Client: A leucine sits in a loop of my target, right beside an arginine, and my minibinder lies across it. The target is a bacterial N-acetyltransferase domain-containing protein.

Its sequence is: MTIEFESAAPEHADELVRVRINAMRESLTRIGRFDPERARERFLGGFTPEHTRFINFQGERVGFVVVKPEGGALKLDHLYIEPEFQRLGIGASVLRSIFSVADEHGLKITVTALRDSDSNQFYLRHGFEYQDESEWDINYIRFPQPLAVSIS

The starting binder, 69 residues long, is: MSEIDRFLADYGRYVAENFGEESAENALNVIERARADGASDAQLREIARNLLEGAEQMAEDERRRRRNQ

The two are predicted to dock like this:
Amino acid sequence: MTIEFESAAPEHADELVRVRINAMRESLTRIGRFDPERARERFLGGFTPEHTRFINFQGERVGFVVVKPEGGALKLDHLYIEPEFQRLGIGASVLRSIFSVADEHGLKITVTALRDSDSNQFYLRHGFEYQDESEWDINYIRFPQPLAVSIS
Amino acid sequence: MSEIDRFLADYGRYVAENFGEESAENALNVIERARADGASDAQLREIARNLLEGAEQMAEDERRRRRNQ
Repeated sequence: MTIEFESAAPEHADELVRVRINAMRESLTRIGRFDPERARERFLGGFTPEHTRFINFQGERVGFVVVKPEGGALKLDHLYIEPEFQRLGIGASVLRSIFSVADEHGLKITVTALRDSDSNQFYLRHGFEYQDESEWDINYIRFPQPLAVSIS
Repeated sequence: MSEIDRFLADYGRYVAENFGEESAENALNVIERARADGASDAQLREIARNLLEGAEQMAEDERRRRRNQ
């Protein structure tokens, strides 16, 4: 699957908020925690354009990803795909790209999933392991994999 | 029925059977949006191939994960 990344800039803040709200609406509505105004405020308060990339598929922005350096690891802070592009393998392709970079540099990846959300199964399917949890969140970690031998 | 319409019907059935109806609906909607935007039959086949590769990679990753448990 071919996907491309496009660096975000400060002027993309409102578009990124819309993408995030669209992607999370069903999941958070199901558990009674969907609050779009609060979601907007929390995203904007932590927005780091330098770590934020749009996900492009077939020339269209279909989501975004945020990966931050954190203490000798990479934090996967956000991964959101628009609903009409979900369940097509785009999220898995994004993870594969991040894993390739992490493995090349020997870096762990951490991610936090909201308790009871579908994200928990997604991360477990892709090689993340349970690390710890709190009342509202489950934390996962992925250890770097040995590089494949690339001799011809 | 055109050759591309026959191909897309077979593609959609295959995706639904192997990856579920929601995946098939989303995949076909992506293709129909591209058609509405003027994509050629060759471009539509390429999009379908790209989507199928993504679905097959997800299935392979899930099989690999189960083996490592």

How do they meet?

Consultant: That leucine is target L88. Binder helix 2 follows the target loop from P83 to L88, while helix 3 runs from the target's N-terminus and F57, past L88, to R96 and R125. The structures and outcomes here all come from predictions of the interface, and no experiment backs them.

Client: What happens with the binder substitution N26→S?

Consultant: It ranks far worse than the start. In helix 2, N26 hydrogen-bonds to the backbone of target P83 and Q86 and rests against E84 and L88. The serine variant has no reliable placement, probably because serine is too short to bridge those backbone groups.

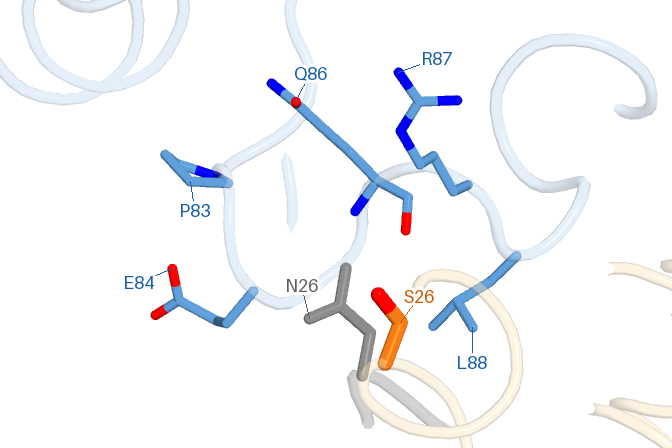
N26→S laid onto the earlier pose, with the old side chain gray, the new one orange, and target P83, E84, Q86, R87 and L88 blue. These views use one predicted model apiece and draw its polar contacts as dashes; a bond that most other predictions lack is treated as absent in the text.

Client: And G54→T, in helix 3?

Consultant: That is a much poorer predicted binder. G54 only grazes target M1, L88 and G89, and with threonine the binding mode becomes uncertain. The helix may need the absence of a side chain to approach so closely.

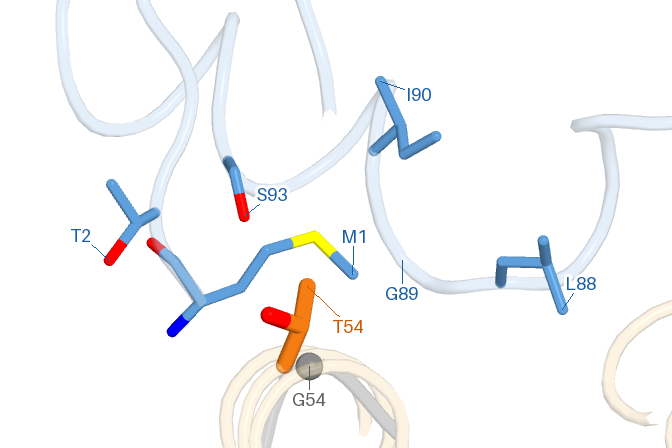
G54→T overlaid on the earlier pose, near target M1, L88 and G89.

Client: How does M58→N fare?

Consultant: It is predicted to be very damaging. Binder M58 lies against target L88, G89 and A92, whereas the variant finds no dependable pose. A short polar amide plausibly suits this nonpolar patch poorly.

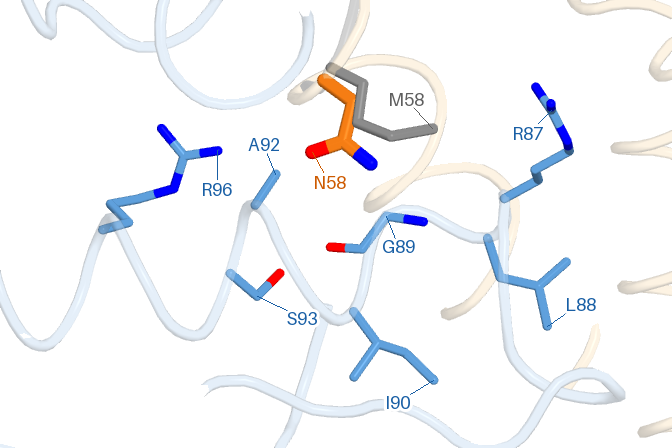
M58→N superimposed on the earlier pose, with target L88, G89 and A92.

Client: What about N26→Y?

Consultant: It ranks far below the start, with no trustworthy pose. Tyrosine is probably too bulky to fit where asparagine bonds to the target backbone. Taken with serine, this suggests that both the length and the amide of asparagine matter.

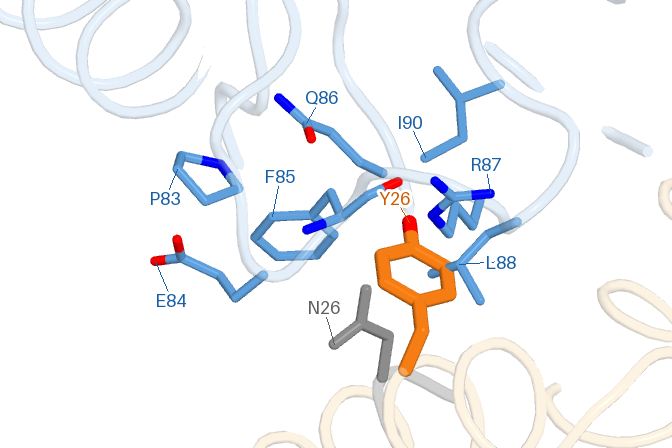
N26→Y laid onto the earlier pose, beside target P83 through L88.

Client: E53→D keeps the charge. How does it rank?

Consultant: Far worse. Binder E53 only brushes target M1, yet the aspartate variant cannot be placed with confidence. The contacts don't explain this, though aspartate's lower helix propensity could contribute.

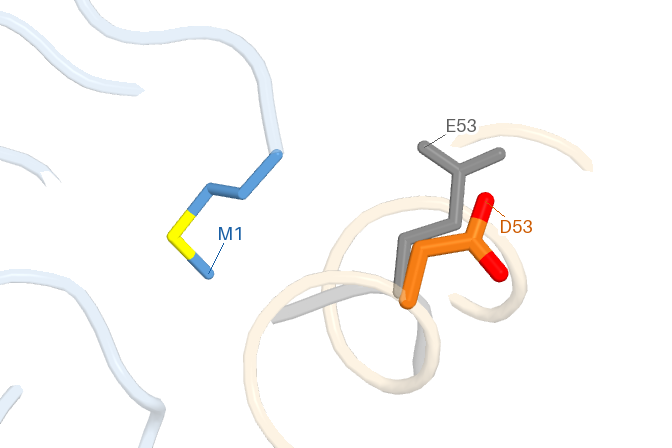
E53→D overlaid on the earlier pose, next to target M1.

Client: And the same exchange in helix 2, E22→D?

Consultant: This is also predicted to be very damaging. E22 lies along target R87 and forms a salt bridge with it, while no convincing pose emerges with aspartate. Being a carbon shorter, it may not reach the arginine as well.

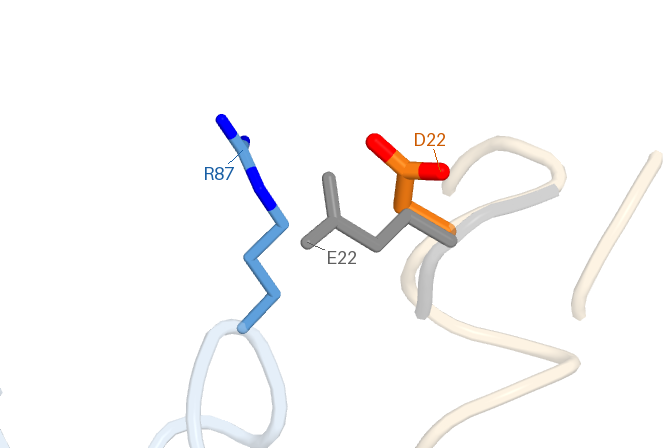
E22→D superimposed on the earlier pose, with target R87.

Client: What does E62→I do?

Consultant: It ranks worse, though by less than the earlier variants. Binder E62 rests against target R125, and the isoleucine variant's placement is uncertain. A branched hydrocarbon may be an awkward neighbour for that charged side chain.

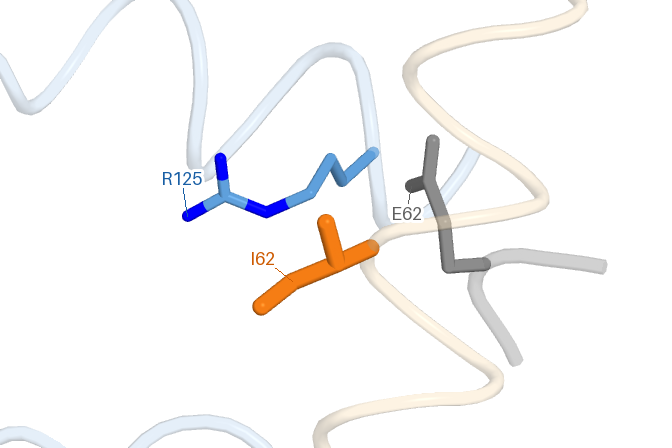
E62→I laid onto the earlier pose, beside target R125.

Client: How about M58→K?

Consultant: It gives a far poorer predicted binder, so the start remains the running best. Methionine's contacts with target L88, G89 and A92 give way to an unreliable pose. Lysine has a similar length, but would bring positive charge to a nonpolar patch near target R87 and R96, which is a likely cost.

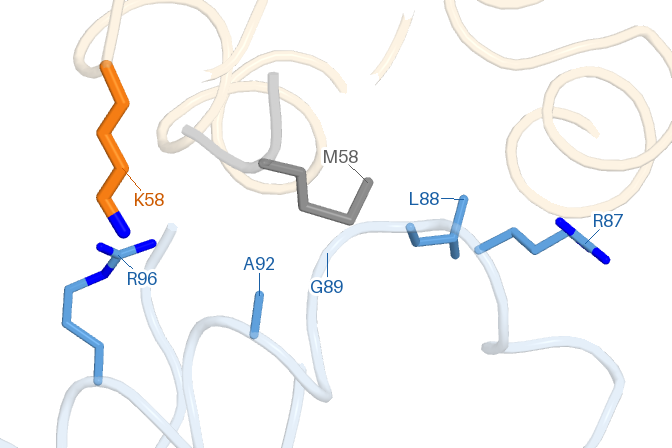
M58→K overlaid on the earlier pose, among target R87, L88, G89, A92 and R96.

Client: What comes of A34→H?

Consultant: It ranks better and becomes the running best. A34, in helix 2, has no consistent contact with the target. Histidine reaches target Q58 and hydrogen-bonds to E60, apparently extending the interface across a gap that alanine cannot span.

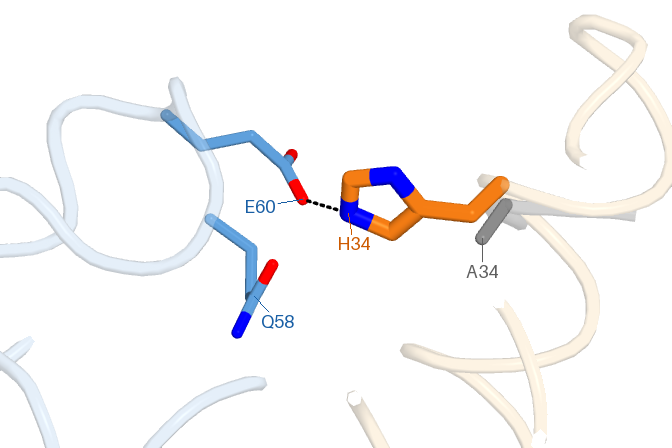
A34→H with target Q58 and E60.

Client: With that in place, what about N50→Q?

Consultant: It is predicted to be advantageous and is carried forward. Binder N50 touches target M1, T2 and F57 and hydrogen-bonds to the T2 backbone. Glutamine keeps that bond and the F57 contact, and adds a hydrogen bond to target Q58, probably thanks to its longer reach. Elsewhere, binder H34 settles against target E60, and binder E22 is no longer close to the like charge of target E26.

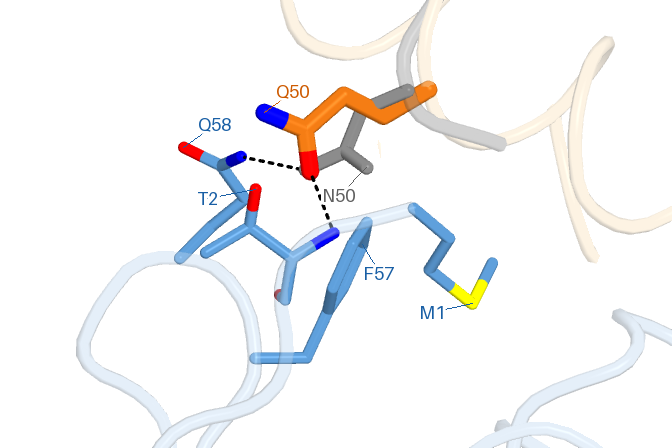
N50→Q with target M1, T2, F57 and Q58.

Client: How does M58→A compare?

Consultant: It ranks about the same, so methionine stays. In the running best, M58 touches target R87, L88 and G89, whereas alanine only skims G89, A92 and R96. Binder H34 loses its packing against target E60, but binder E62 gains contact with target R125, and binder R65 with target H126 and G127, which may compensate. Asparagine and lysine may therefore suffer more from polarity than from lost packing, although they sit in a different binder background.

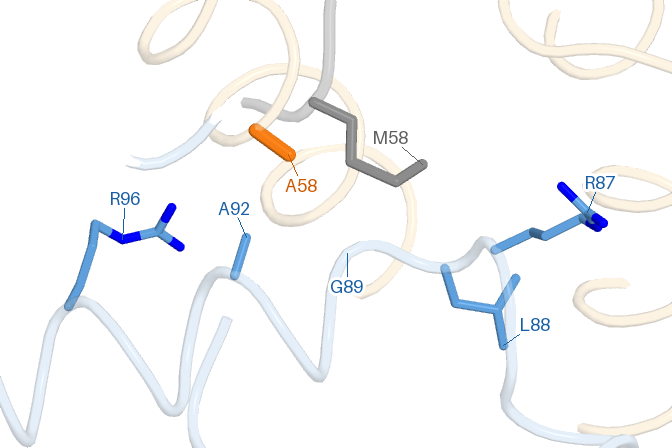
M58→A with target R87, L88, G89, A92 and R96.

Client: And E62→A?

Consultant: It is predicted to be tolerated, but is not kept. E62 now forms a salt bridge with target R125, which alanine hardly reaches. That bridge looks dispensable, so isoleucine's earlier penalty may reflect its shape more than the missing charge.

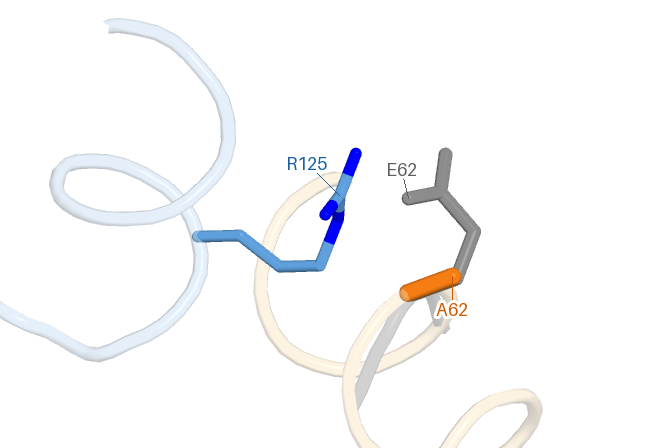
E62→A beside target R125.

Client: What is the outcome for I47→K?

Consultant: It ranks far worse than the running best. I47, in helix 3, sits against target Q58, and the lysine variant has no credible docking. A flexible, charged side chain seems a poor replacement for compact hydrophobic packing.

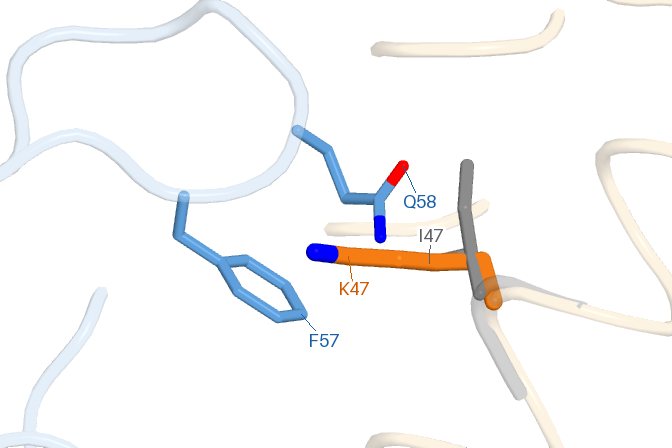
I47→K laid onto the earlier pose, with target F57 and Q58.

Client: Where does D61→H land?

Consultant: About level with the running best, which keeps D61. The aspartate's salt bridge to target R96 is exchanged for histidine contact with target H126, and binder E62 gains packing against target R125. The gains and the loss may cancel.

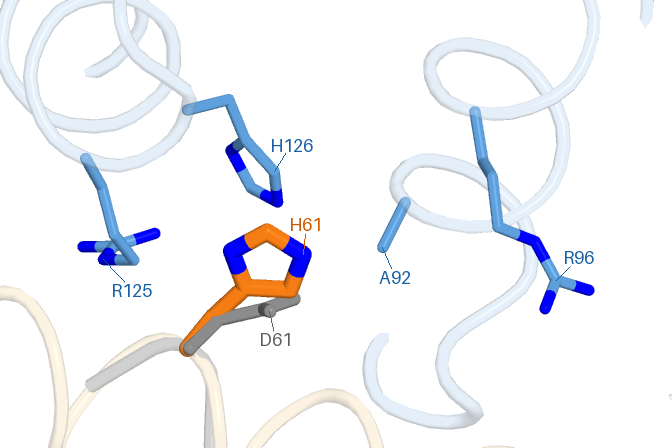
D61→H with target A92, R96, R125 and H126.

Client: What about I47→M?

Consultant: It is a much poorer predicted binder. Methionine touches target Q58 just as isoleucine does, so the contacts don't account for the drop. Together with lysine, it hints that isoleucine's branched shape matters beyond hydrophobicity alone.

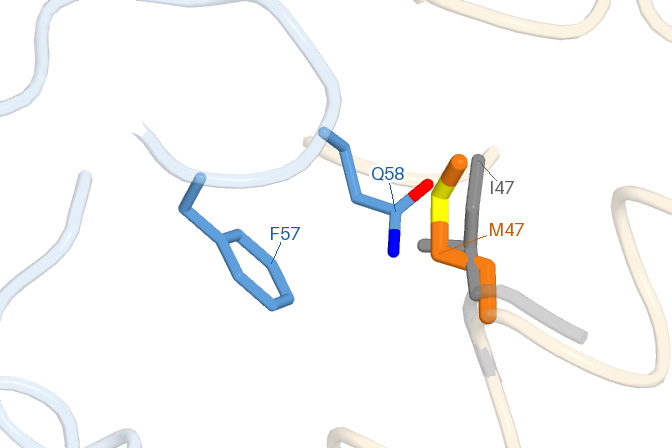
I47→M with target F57 and Q58.

Client: How does R65→H rank?

Consultant: Better, and it joins the running best. Near the end of helix 3, R65 leans on target R125. Histidine contacts both L124 and R125, and binder D61 gains a hydrogen bond to target H126. Replacing a positive charge beside an arginine with a mostly neutral ring may also help.

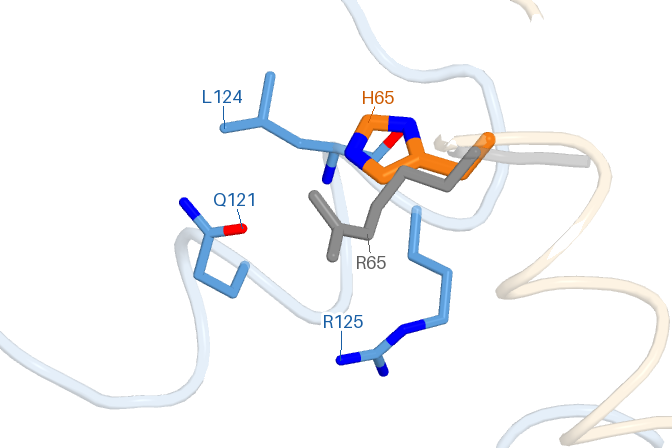
R65→H with target Q121, L124 and R125.

Client: And A55→I?

Consultant: This substitution is predicted to be advantageous and is kept. Binder A55 scarcely reaches target L88, while isoleucine nestles against it, probably filling spare hydrophobic space. The polar contacts shift too: binder E62 moves its salt bridge from target R125 to R87, binder E22 loses its bridge to R87, and binder D61 loses its hydrogen bond to target H126.

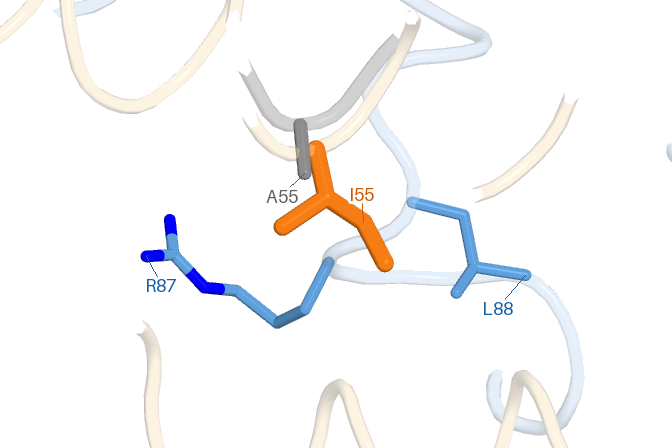
A55→I with target R87 and L88.

Client: Which design is best overall?

Consultant: The one carrying A34→H + N50→Q + A55→I + R65→H. It ranks far better than the start, and its interface is predicted with confidence.

Its sequence is: MSEIDRFLADYGRYVAENFGEESAENALNVIERHRADGASDAQLREIARQLLEGIEQMAEDERRHRRNQ

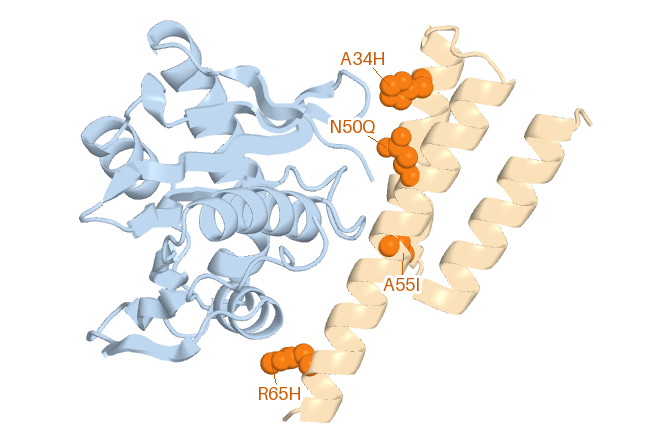
The whole final complex, with the target pale blue, the binder pale orange and the side chains that differ from the start as orange spheres.

Client: So what does this target want from a binder?

Consultant: The predictions favor nonpolar cover around target L88 and F57, supplied by binder V30, I47, L51, I55 and M58. Alongside it, they favor an asparagine at binder position 26 to bond with the target's loop backbone, and a glycine at 54 where helix 3 comes close. At the edges, they favor side chains that reach further partners: binder H34 for target Q58 and E60, Q50 for the target's N-terminus and F57, and H65 for target Q121, L124 and R125.

They argue against shortening binder E22 or E53 to aspartate, putting serine or tyrosine at 26, threonine at 54, lysine or methionine at 47, asparagine or lysine at 58, or isoleucine at 62. There is some freedom further along helix 3, where alanine at 58 or 62 and histidine at 61 are each predicted to be tolerated.